# A Minibinder at the Sheet Edge of an Lrp/AsnC Regulator

The surface covered by this binder, on an Lrp/AsnC family transcriptional regulator from Alphaproteobacteria, consisted of an exposed β-strand and a neighboring helical stretch. The starting minibinder laid its fourth strand along the target's strand and rested its helix against the helical stretch. All structures and outcomes described here came from computation, and none was checked by experiment.

Target: MSSGNSREKRSLDRTDRSILALLQQDARLTNKEIARLVNLSPTPCLRRIGLLEEAGYVSRYKAVLDPAKLGFSIFAFLSLKRSRESSQADVARRIMEIPEVLSCHVVSGEFDLMAEVVARDMDDYARITLDHIAKMPGIYDLRSTFSIKALKVDGLLPIAREAGDAQG

Starting binder: MELEMEIENEKKKVSAKAEPNPEKKTVELELEKIENENGKRKKFRFEIPPGPDAKESVREIVRKFLRALQ

A model of the two together, with the target as the first chain:
């Protein structure tokens, strides 16, 4: 098994970029539909999709759900500081195990971790933060800010149409 | 909207302070616990949206804070 940068990686051509854009917009498009939109027959289209998946350009597929319609009235940004004697890996692992934590990042700046958290209401949010996170060994500072209105979420990656196939 | 309290016994000092911050358009709630024996400190801040529910949110968080750190 090779290590380091893969020497088998291909640069993305225009067709690859179009396929990725279509998958981002609607991953339920069939292979036949994608093939038609990128001017390929179904067999080479399926092969290209498989190669993009194998190379890791598509990390996973999931449905994007509306938290409010599912009863999550709270969306919060949680910043945490950990003590120097604690293990960042252990603290992060404990945070990542909490189902209501939707994302968790090691961040630069004043805090060590930043997470996105959903909750049904403020009482539920207080349970998650004060009954669980605040009791963790090594957590000593916690800051919550709350999303009042979501203006743009789950944005799509901008995919350039022509990079790498300008060679002519 | 303002709240300030402090409780201290032989083992710990617990405080809660809430005040509006008009510039940030938040109610800033700060909770702190200091263990007297070892001086360890935990600090929790909630920047709560202002509005009719803010007072109740402060109450719910403070109540749970006091219970969680017994």
């Amino acid at each position: 098994m090779s290590s380091g940068n893969s020497r088998e990686k291909r640069s993305l051509d225009r067709t690859d970029r179009s396929i990725l854009a279509l998958l981002q917009q609607d991953a339920r498009l069939t292979n036949k539909e994608i093939a038609r939109l990128v001017n390929l027959s179904p067999t080479p289209c399926l092969r290209r999709i498989g190669l993009l998946e194998e190379a890791g350009y598509v990390s996973r597929y999931k449905a994007v759900l509306d938290p409010a319609k599912l009863g999550f009235s709270i969306f919060a940004f949680l910043s945490l500081k950990r003590s120097r004697e604690s293990s960042q890996a252990d603290v992060a692992r404990r945070i990542m195990e909490i189902p209501e934590v939707l994302s968790c990042h090691v961040v630069s700046g004043e805090f060590d971790l930043m997470a996105e958290v959903v909750a049904r209401d403020m009482d539920d949010y207080a349970r998650i933060t004060l009954d669980h996170i605040a009791k963790m060994p090594g957590i000593y500072d916690l800051r919550s800010t709350f999303s009042i209105k979501a203006l743009k979420v789950d944005g799509l990656l901008p995919i350039a149409r022509e990079a790498g196939d300008a060679q002519g | 909207m303002e709240l300030e309290m402090e409780i201290e016994n032989e083992k710990k000092k617990v405080s809660a302070k809430a005040e509006p911050n008009p510039e940030k358009k938040t109610v800033e709630l700060e909770l702190e616990k200091i263990e007297n024996e070892n001086g360890k400190r935990k600090k929790f801040r909630f920047e709560i949206p202002p509005g009719p529910d803010a007072k109740e949110s402060v109450r719910e968080i403070v109540r749970k804070f006091l219970r969680a750190l017994q």

Each round mutated the template, the best design so far, and was compared with it. Residues named with numbers up to 70 belong to the binder, and those with higher numbers to the target.

## 1. I48V

Ile48, on the binder's pairing strand, only grazed the target's Phe146. Its valine variant was predicted to bind more weakly. Val48 grazed the same ring, while Glu60 came near the like-charged Asp123 and Lys64 left Asp131. These distant shifts offered no clear explanation.

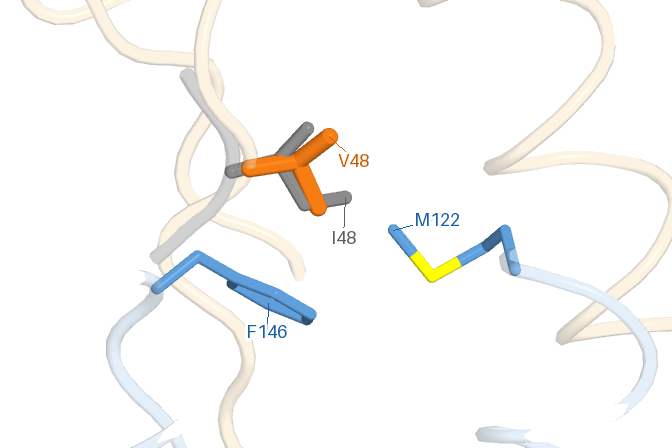
I48V near Met122 and Phe146, with the old side chain gray, the new one orange and target residues blue. In every panel, a dashed line is a polar contact in that particular model; the text goes by what most predictions agree on, which may be fewer bonds.

## 2. K42L/K43P/F44L

Along the strand, Lys42 hydrogen-bonded to the Ala134 backbone and touched Tyr140, Lys43 paired with the backbone of Tyr140 and Leu142, and Phe44 lay against Leu130, Ala134 and Leu142. The triple mutant scored far below the template and could not be placed reliably. Proline lacks the amide hydrogen used in strand pairing, making it a plausible but unproven cause.

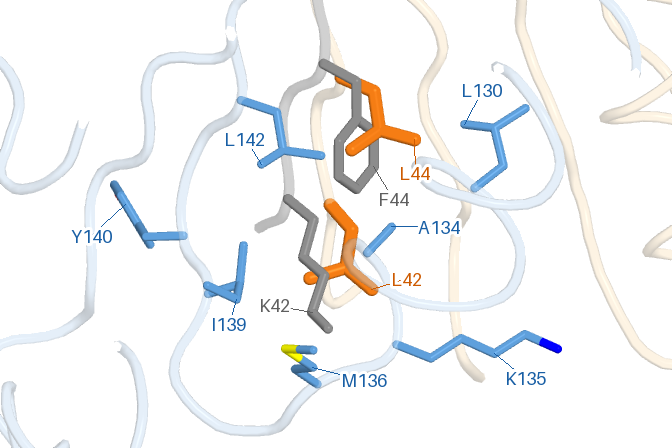
F44L and K42L near the target's Leu130, Ala134, Tyr140 and Leu142.

## 3. F44I

Phe44 occupied the nonpolar patch formed by Leu130, Ala134 and Leu142. With isoleucine there, the prediction was essentially unchanged, and the template stayed. Ile44 reached the same residues, suggesting that the patch did not require an aromatic ring.

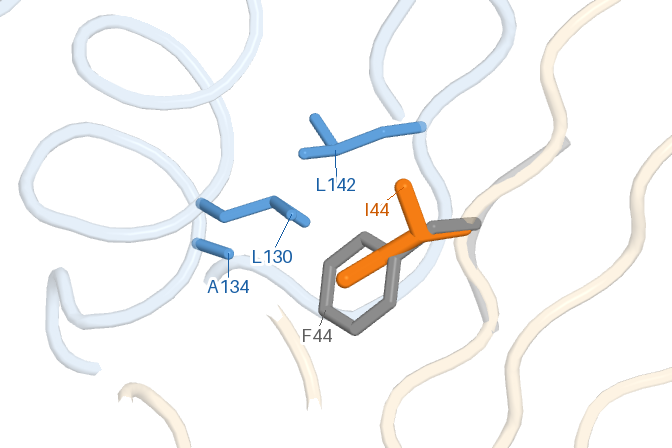
F44I beside the target's Leu130, Ala134 and Leu142.

## 4. I48P/E60Q

Ile48 lay at the fringe of Phe146, and Glu60, on the binder's helix, rested against Asp123. The calculation strongly disfavored the pair and gave no dependable binding geometry. Proline may have distorted the strand, although its effect was not separated from that of glutamine.

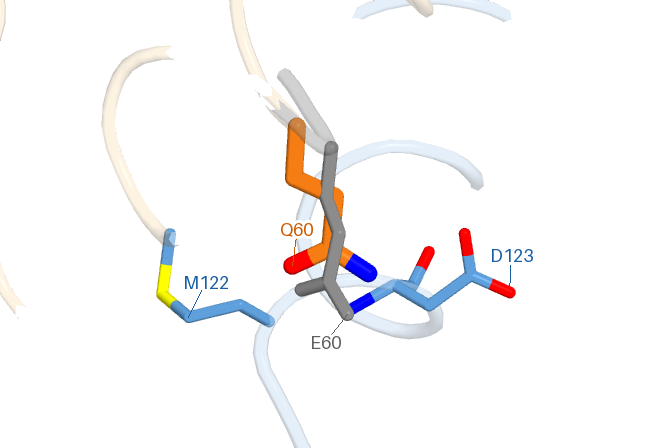
E60Q near the target's Met122 and Asp123.

## 5. K43R/I61L

Lys43 contributed backbone pairing, while Ile61 on the helix touched Met122. The double mutant came out ahead in the prediction and became the template. Arg43 kept the pairing and formed a salt bridge with Asp141, despite the nearby positive Lys81. Leu61 extended its packing to Ala126 and Leu130. Either the charge pairing or the broader nonpolar contact could have helped.

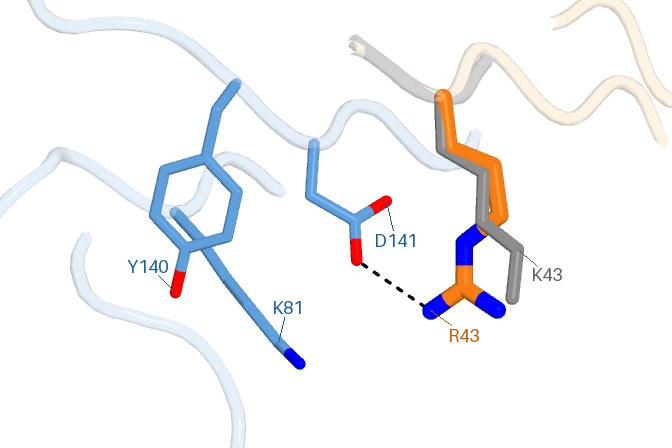
K43R among the target's Lys81, Tyr140 and Asp141.

## 6. R45T

Arg45 paired with the backbone of Leu142 and Ser144, lay against Arg143 and formed a salt bridge with Asp141. Threonine scored about level and was not adopted. The pairing survived, and a new salt bridge from the binder's Glu28 to Arg143 may have offset the one lost.

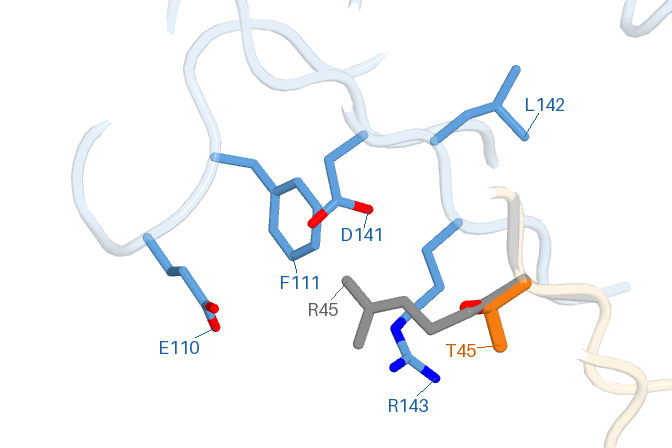
R45T near the target's Asp141, Leu142 and Arg143.

## 7. L31V/F46L

Leu31, on the binder's third strand, touched Leu130, while Phe46 nestled among Tyr125, Thr129, Leu130, Leu142, Ser144 and Phe146. Shrinking both was predicted to weaken binding greatly. No trustworthy complex emerged, perhaps because too much nonpolar bulk had been removed around Leu130.

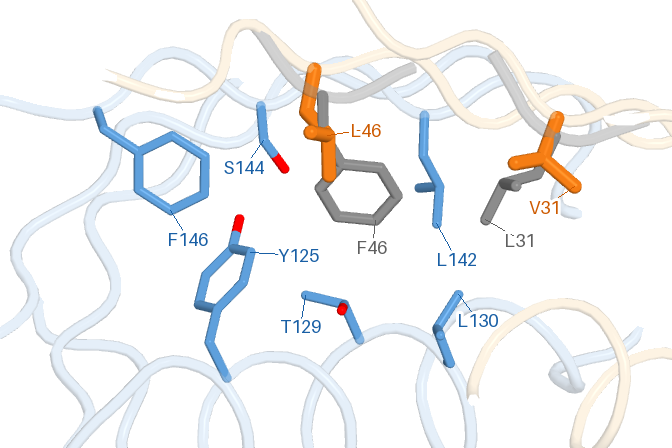
F46L and L31V near the target's Tyr125, Leu130 and Phe146.

## 8. E47T/A68H

Glu47 paired with the Ser144 backbone, touched Thr145 and formed a salt bridge with Arg143; Ala68, near the helix end, hardly reached Asp131 and Lys135. The variant tied approximately with the template, which was retained. Thr47 kept only the pairing and His68 leaned on Lys135, so a loss and a gain may have canceled.

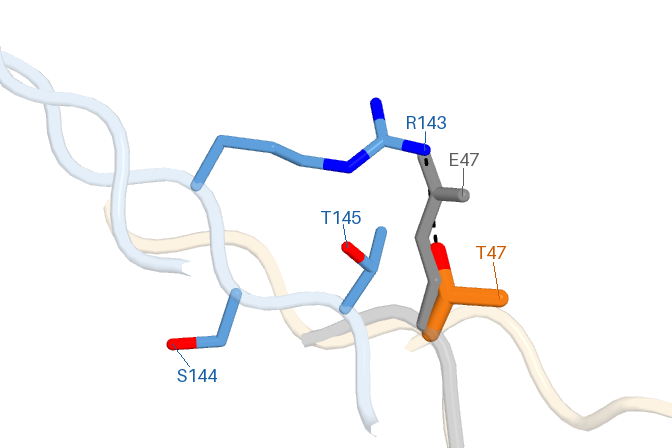
E47T beside the target's Arg143, Ser144 and Thr145.

## 9. A68W

The methyl group of Ala68 made only glancing contact with Asp131 and Lys135. The tryptophan variant was predicted to bind more tightly and became the template. Its indole lay against Ala134 and Lys135, probably covering surface that alanine had left exposed.

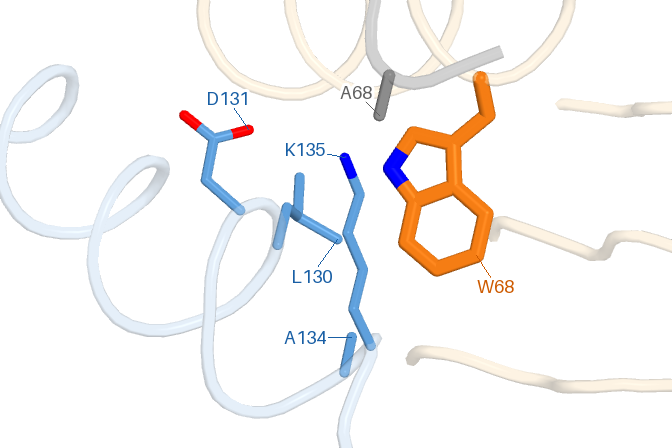
A68W near the target's Leu130, Asp131, Ala134 and Lys135.

## 10. I48F/S57Y

Ile48 skimmed Phe146, and Ser57 on the helix touched Met122. The aromatic pair was inferior by the score. Phe48 packed against Met122 and Phe146, and Tyr57 against Met122, while Lys64 lost Arg127. Two rings may have crowded this corner, despite the added contact.

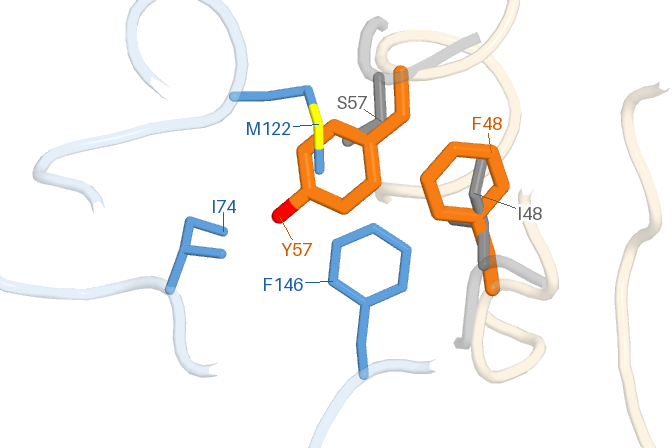
I48F and S57Y around the target's Met122 and Phe146.

## 11. I48W/L61M/W68Y

Ile48 bordered Phe146, Leu61 spanned Met122, Ala126 and Leu130, and Trp68 covered Ala134 and Lys135. This combination fell far behind in the prediction. Met61 kept leucine's partners, but Tyr68 shifted to Leu130 and Asp131. Trp48 reached Met122 and Phe146, while Pro49 lost Phe146 and Lys64 lost its salt bridge with Asp131. Crowding at 48 and a smaller ring at 68 were both possible causes.

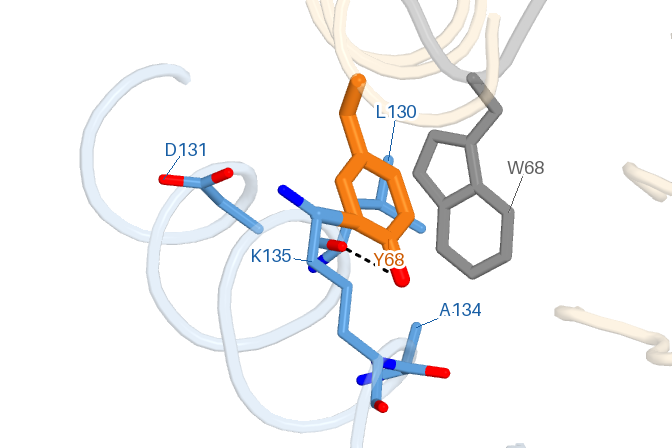
W68Y near the target's Leu130, Asp131, Ala134 and Lys135, with the old binder laid onto the new pose.

## 12. E47D/E60I

In this template, Glu47 paired with Ser144 and touched Thr145, and Glu60 hydrogen-bonded to the Asp123 backbone. The calculation favored the double mutation, which was carried forward. Asp47 formed a salt bridge with Arg143, and Ile60 packed against Met122 and Asp123, although Lys64 lost its salt bridge with Asp123. The shorter acid may have been better placed, or removing a negative charge beside Asp123 may have helped.

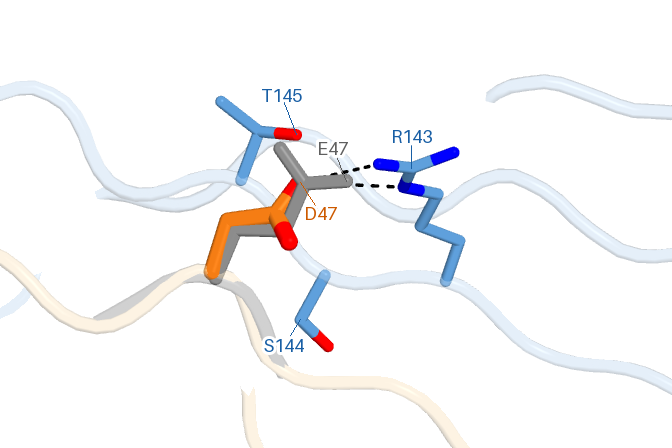
E47D beside the target's Arg143, Ser144 and Thr145.

## 13. F46Y

Phe46 sat against Tyr125, Leu130, Ser144 and Phe146. Tyrosine made little difference to the score and was not kept in this round. Its hydroxyl hydrogen-bonded to Thr129, but contact with Leu130 disappeared, apparently an even exchange.

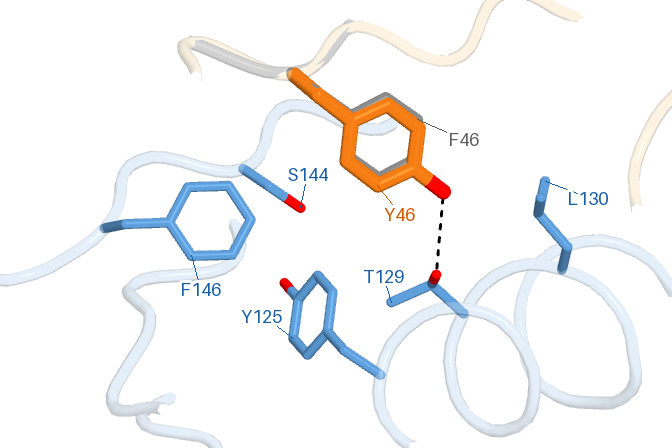
F46Y among the target's Tyr125, Thr129, Leu130, Ser144 and Phe146.

## 14. L31A/F44L

Leu31 and Phe44 both touched Leu130, with Phe44 also reaching Ala134 and Leu142. The mutant was predicted to bind far more weakly. Ala31 made no persistent target contact, Leu44 missed Ala134, and the binder's Phe65 lost Leu130. The nonpolar cluster around Leu130 had probably loosened, though neither mutation could be blamed alone.

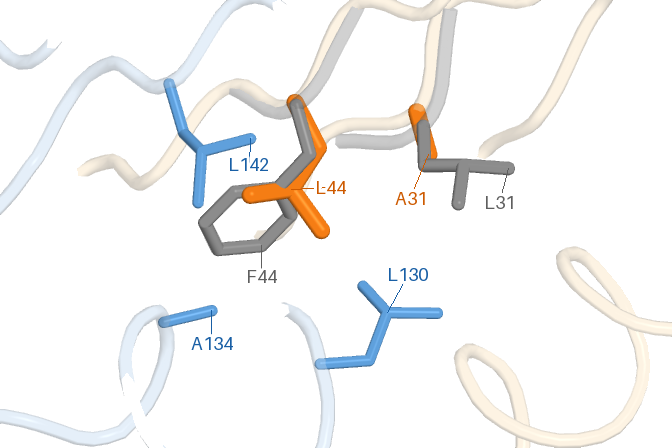
F44L and L31A near the target's Leu130, Ala134 and Leu142.

## 15. R43Y

Arg43 paired with Tyr140 and Leu142 and formed a salt bridge with Asp141, close to Lys81. Tyrosine scored about the same, leaving the template in place. The backbone bonds remained, while both the attraction to Asp141 and the repulsion from Lys81 vanished, suggesting that the charge brought little net benefit.

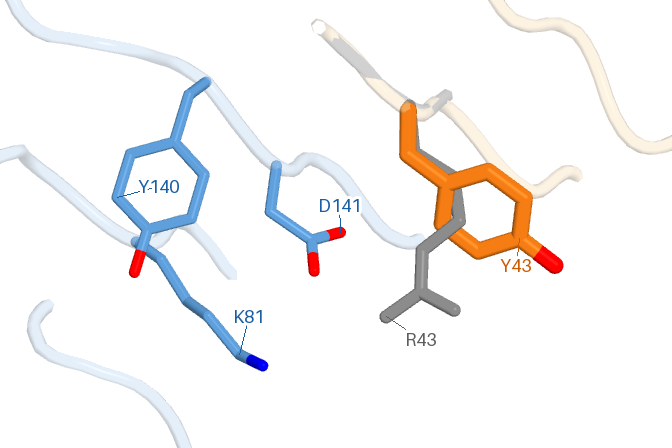
R43Y among the target's Lys81, Tyr140 and Asp141.

## 16. F46L

The Phe46 ring contacted Tyr125, Leu130, Ser144 and Phe146. Leucine came out roughly even in the prediction and was not retained. It kept only Ser144 and Phe146, but Phe44 shifted toward the target's Leu78 and Thr129, perhaps compensating. This tolerance cast suspicion on L31V in round 7, although the template had since changed.

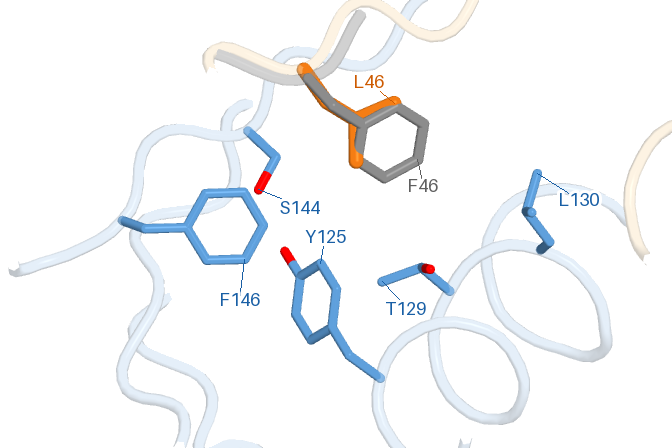
F46L among the target's Tyr125, Leu130, Ser144 and Phe146.

## 17. F44I/F46Y/K64T

Phe44 and Phe46 flanked Leu130, while Lys64 on the helix lay along Ala126, Arg127 and Leu130 and formed a salt bridge with Asp131. The triple mutant was superior by the score and became the template. Ile44 preserved the packing, Tyr46 hydrogen-bonded to Thr129, Thr64 touched only Ala126 and Leu130, and Trp68 gained Leu130. Because F44I and F46Y had each been neutral, K64T or the combination probably mattered, perhaps by allowing a closer helix fit.

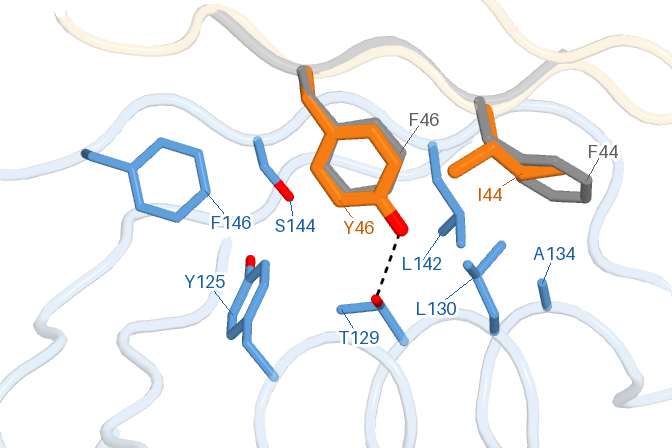
F46Y and F44I near the target's Tyr125, Thr129, Leu130 and Leu142.

## 18. K42I/R45T

Lys42 hydrogen-bonded to the backbone of Ala134, Met136 and Ile139, and Arg45 formed a salt bridge with Asp141 beside the like-charged Arg143. Replacing both left the score nearly unchanged, so the template stood. Ile42 packed against Ala134, Ile139 and Tyr140, Thr45 maintained the strand pairing, and Glu28 again engaged Arg143. These contacts apparently made up for the lost polar bonds.

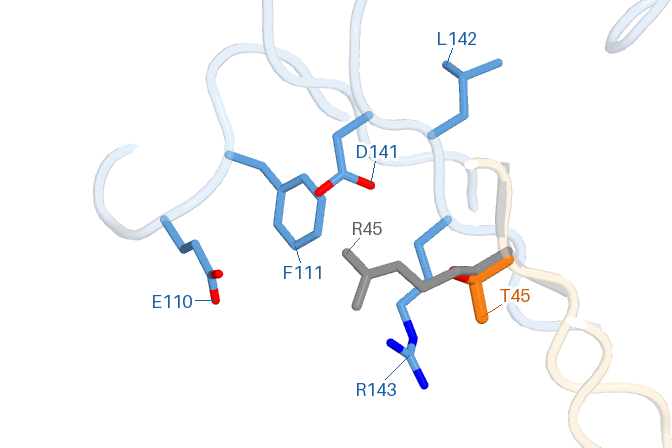
R45T near the target's Asp141, Leu142 and Arg143.

## 19. I48V/S57N

Ile48 still only brushed Phe146, and Ser57 touched Met122. The calculation neither favored nor disfavored this pair, and it was not adopted. Both new residues kept those partners, and Asp47 traded packing for a hydrogen bond with Thr145. The contacts did not explain why valine was tolerated here but not in round 1.

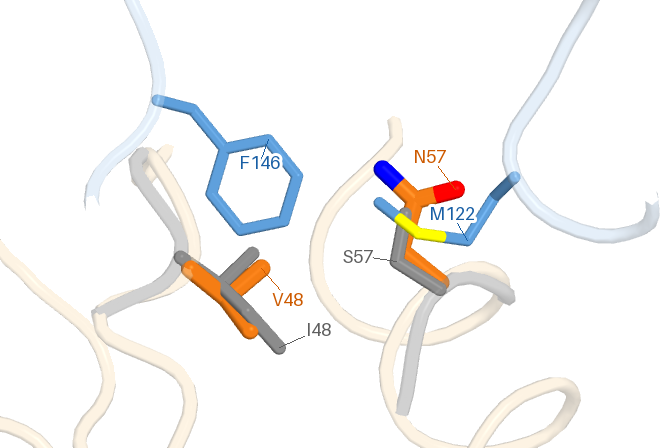
S57N and I48V near the target's Met122 and Phe146.

## What the target wants from a binder

The best design was the template from round 17, carrying K43R/F44I/F46Y/E47D/E60I/I61L/K64T/A68W. It scored far above the starting binder, with a confidently modeled interface.

Final binder: MELEMEIENEKKKVSAKAEPNPEKKTVELELEKIENENGKRKRIRYDIPPGPDAKESVRILVRTFLRWLQ

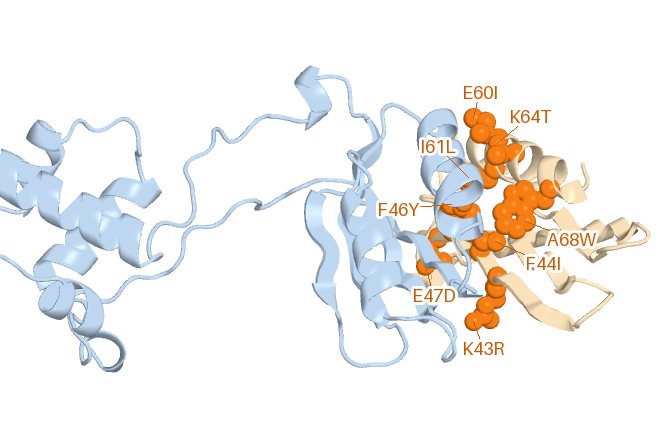
The final complex, with the target pale blue, the binder pale orange and side chains that differ from the start shown as orange spheres.

The predictions favored a binder strand, residues 43 to 47, paired with the backbone of the target's Tyr140, Leu142 and Ser144. Side-chain charge there appeared negotiable, since tyrosine served at 43 and threonine at 45 or 47. Asp47, facing Arg143, arrived in a favored pair of mutations.

The predictions also favored nonpolar cover over the target's helical stretch. This meant Leu31, Phe65 and phenylalanine or isoleucine at 44 around Leu130, with phenylalanine, tyrosine or leucine at 46. On the binder's helix, the preferred combination placed Ile60 and Leu61 by Met122, a compact Thr64 by Ala126, and a large Trp68 over Ala134 and Lys135, the only gain traced to a single mutation.

The calculation disfavored variants with proline in the pairing strand, an aromatic ring at 48 or a smaller residue at 31. Each appeared only alongside other mutations, so these remain features to avoid provisionally.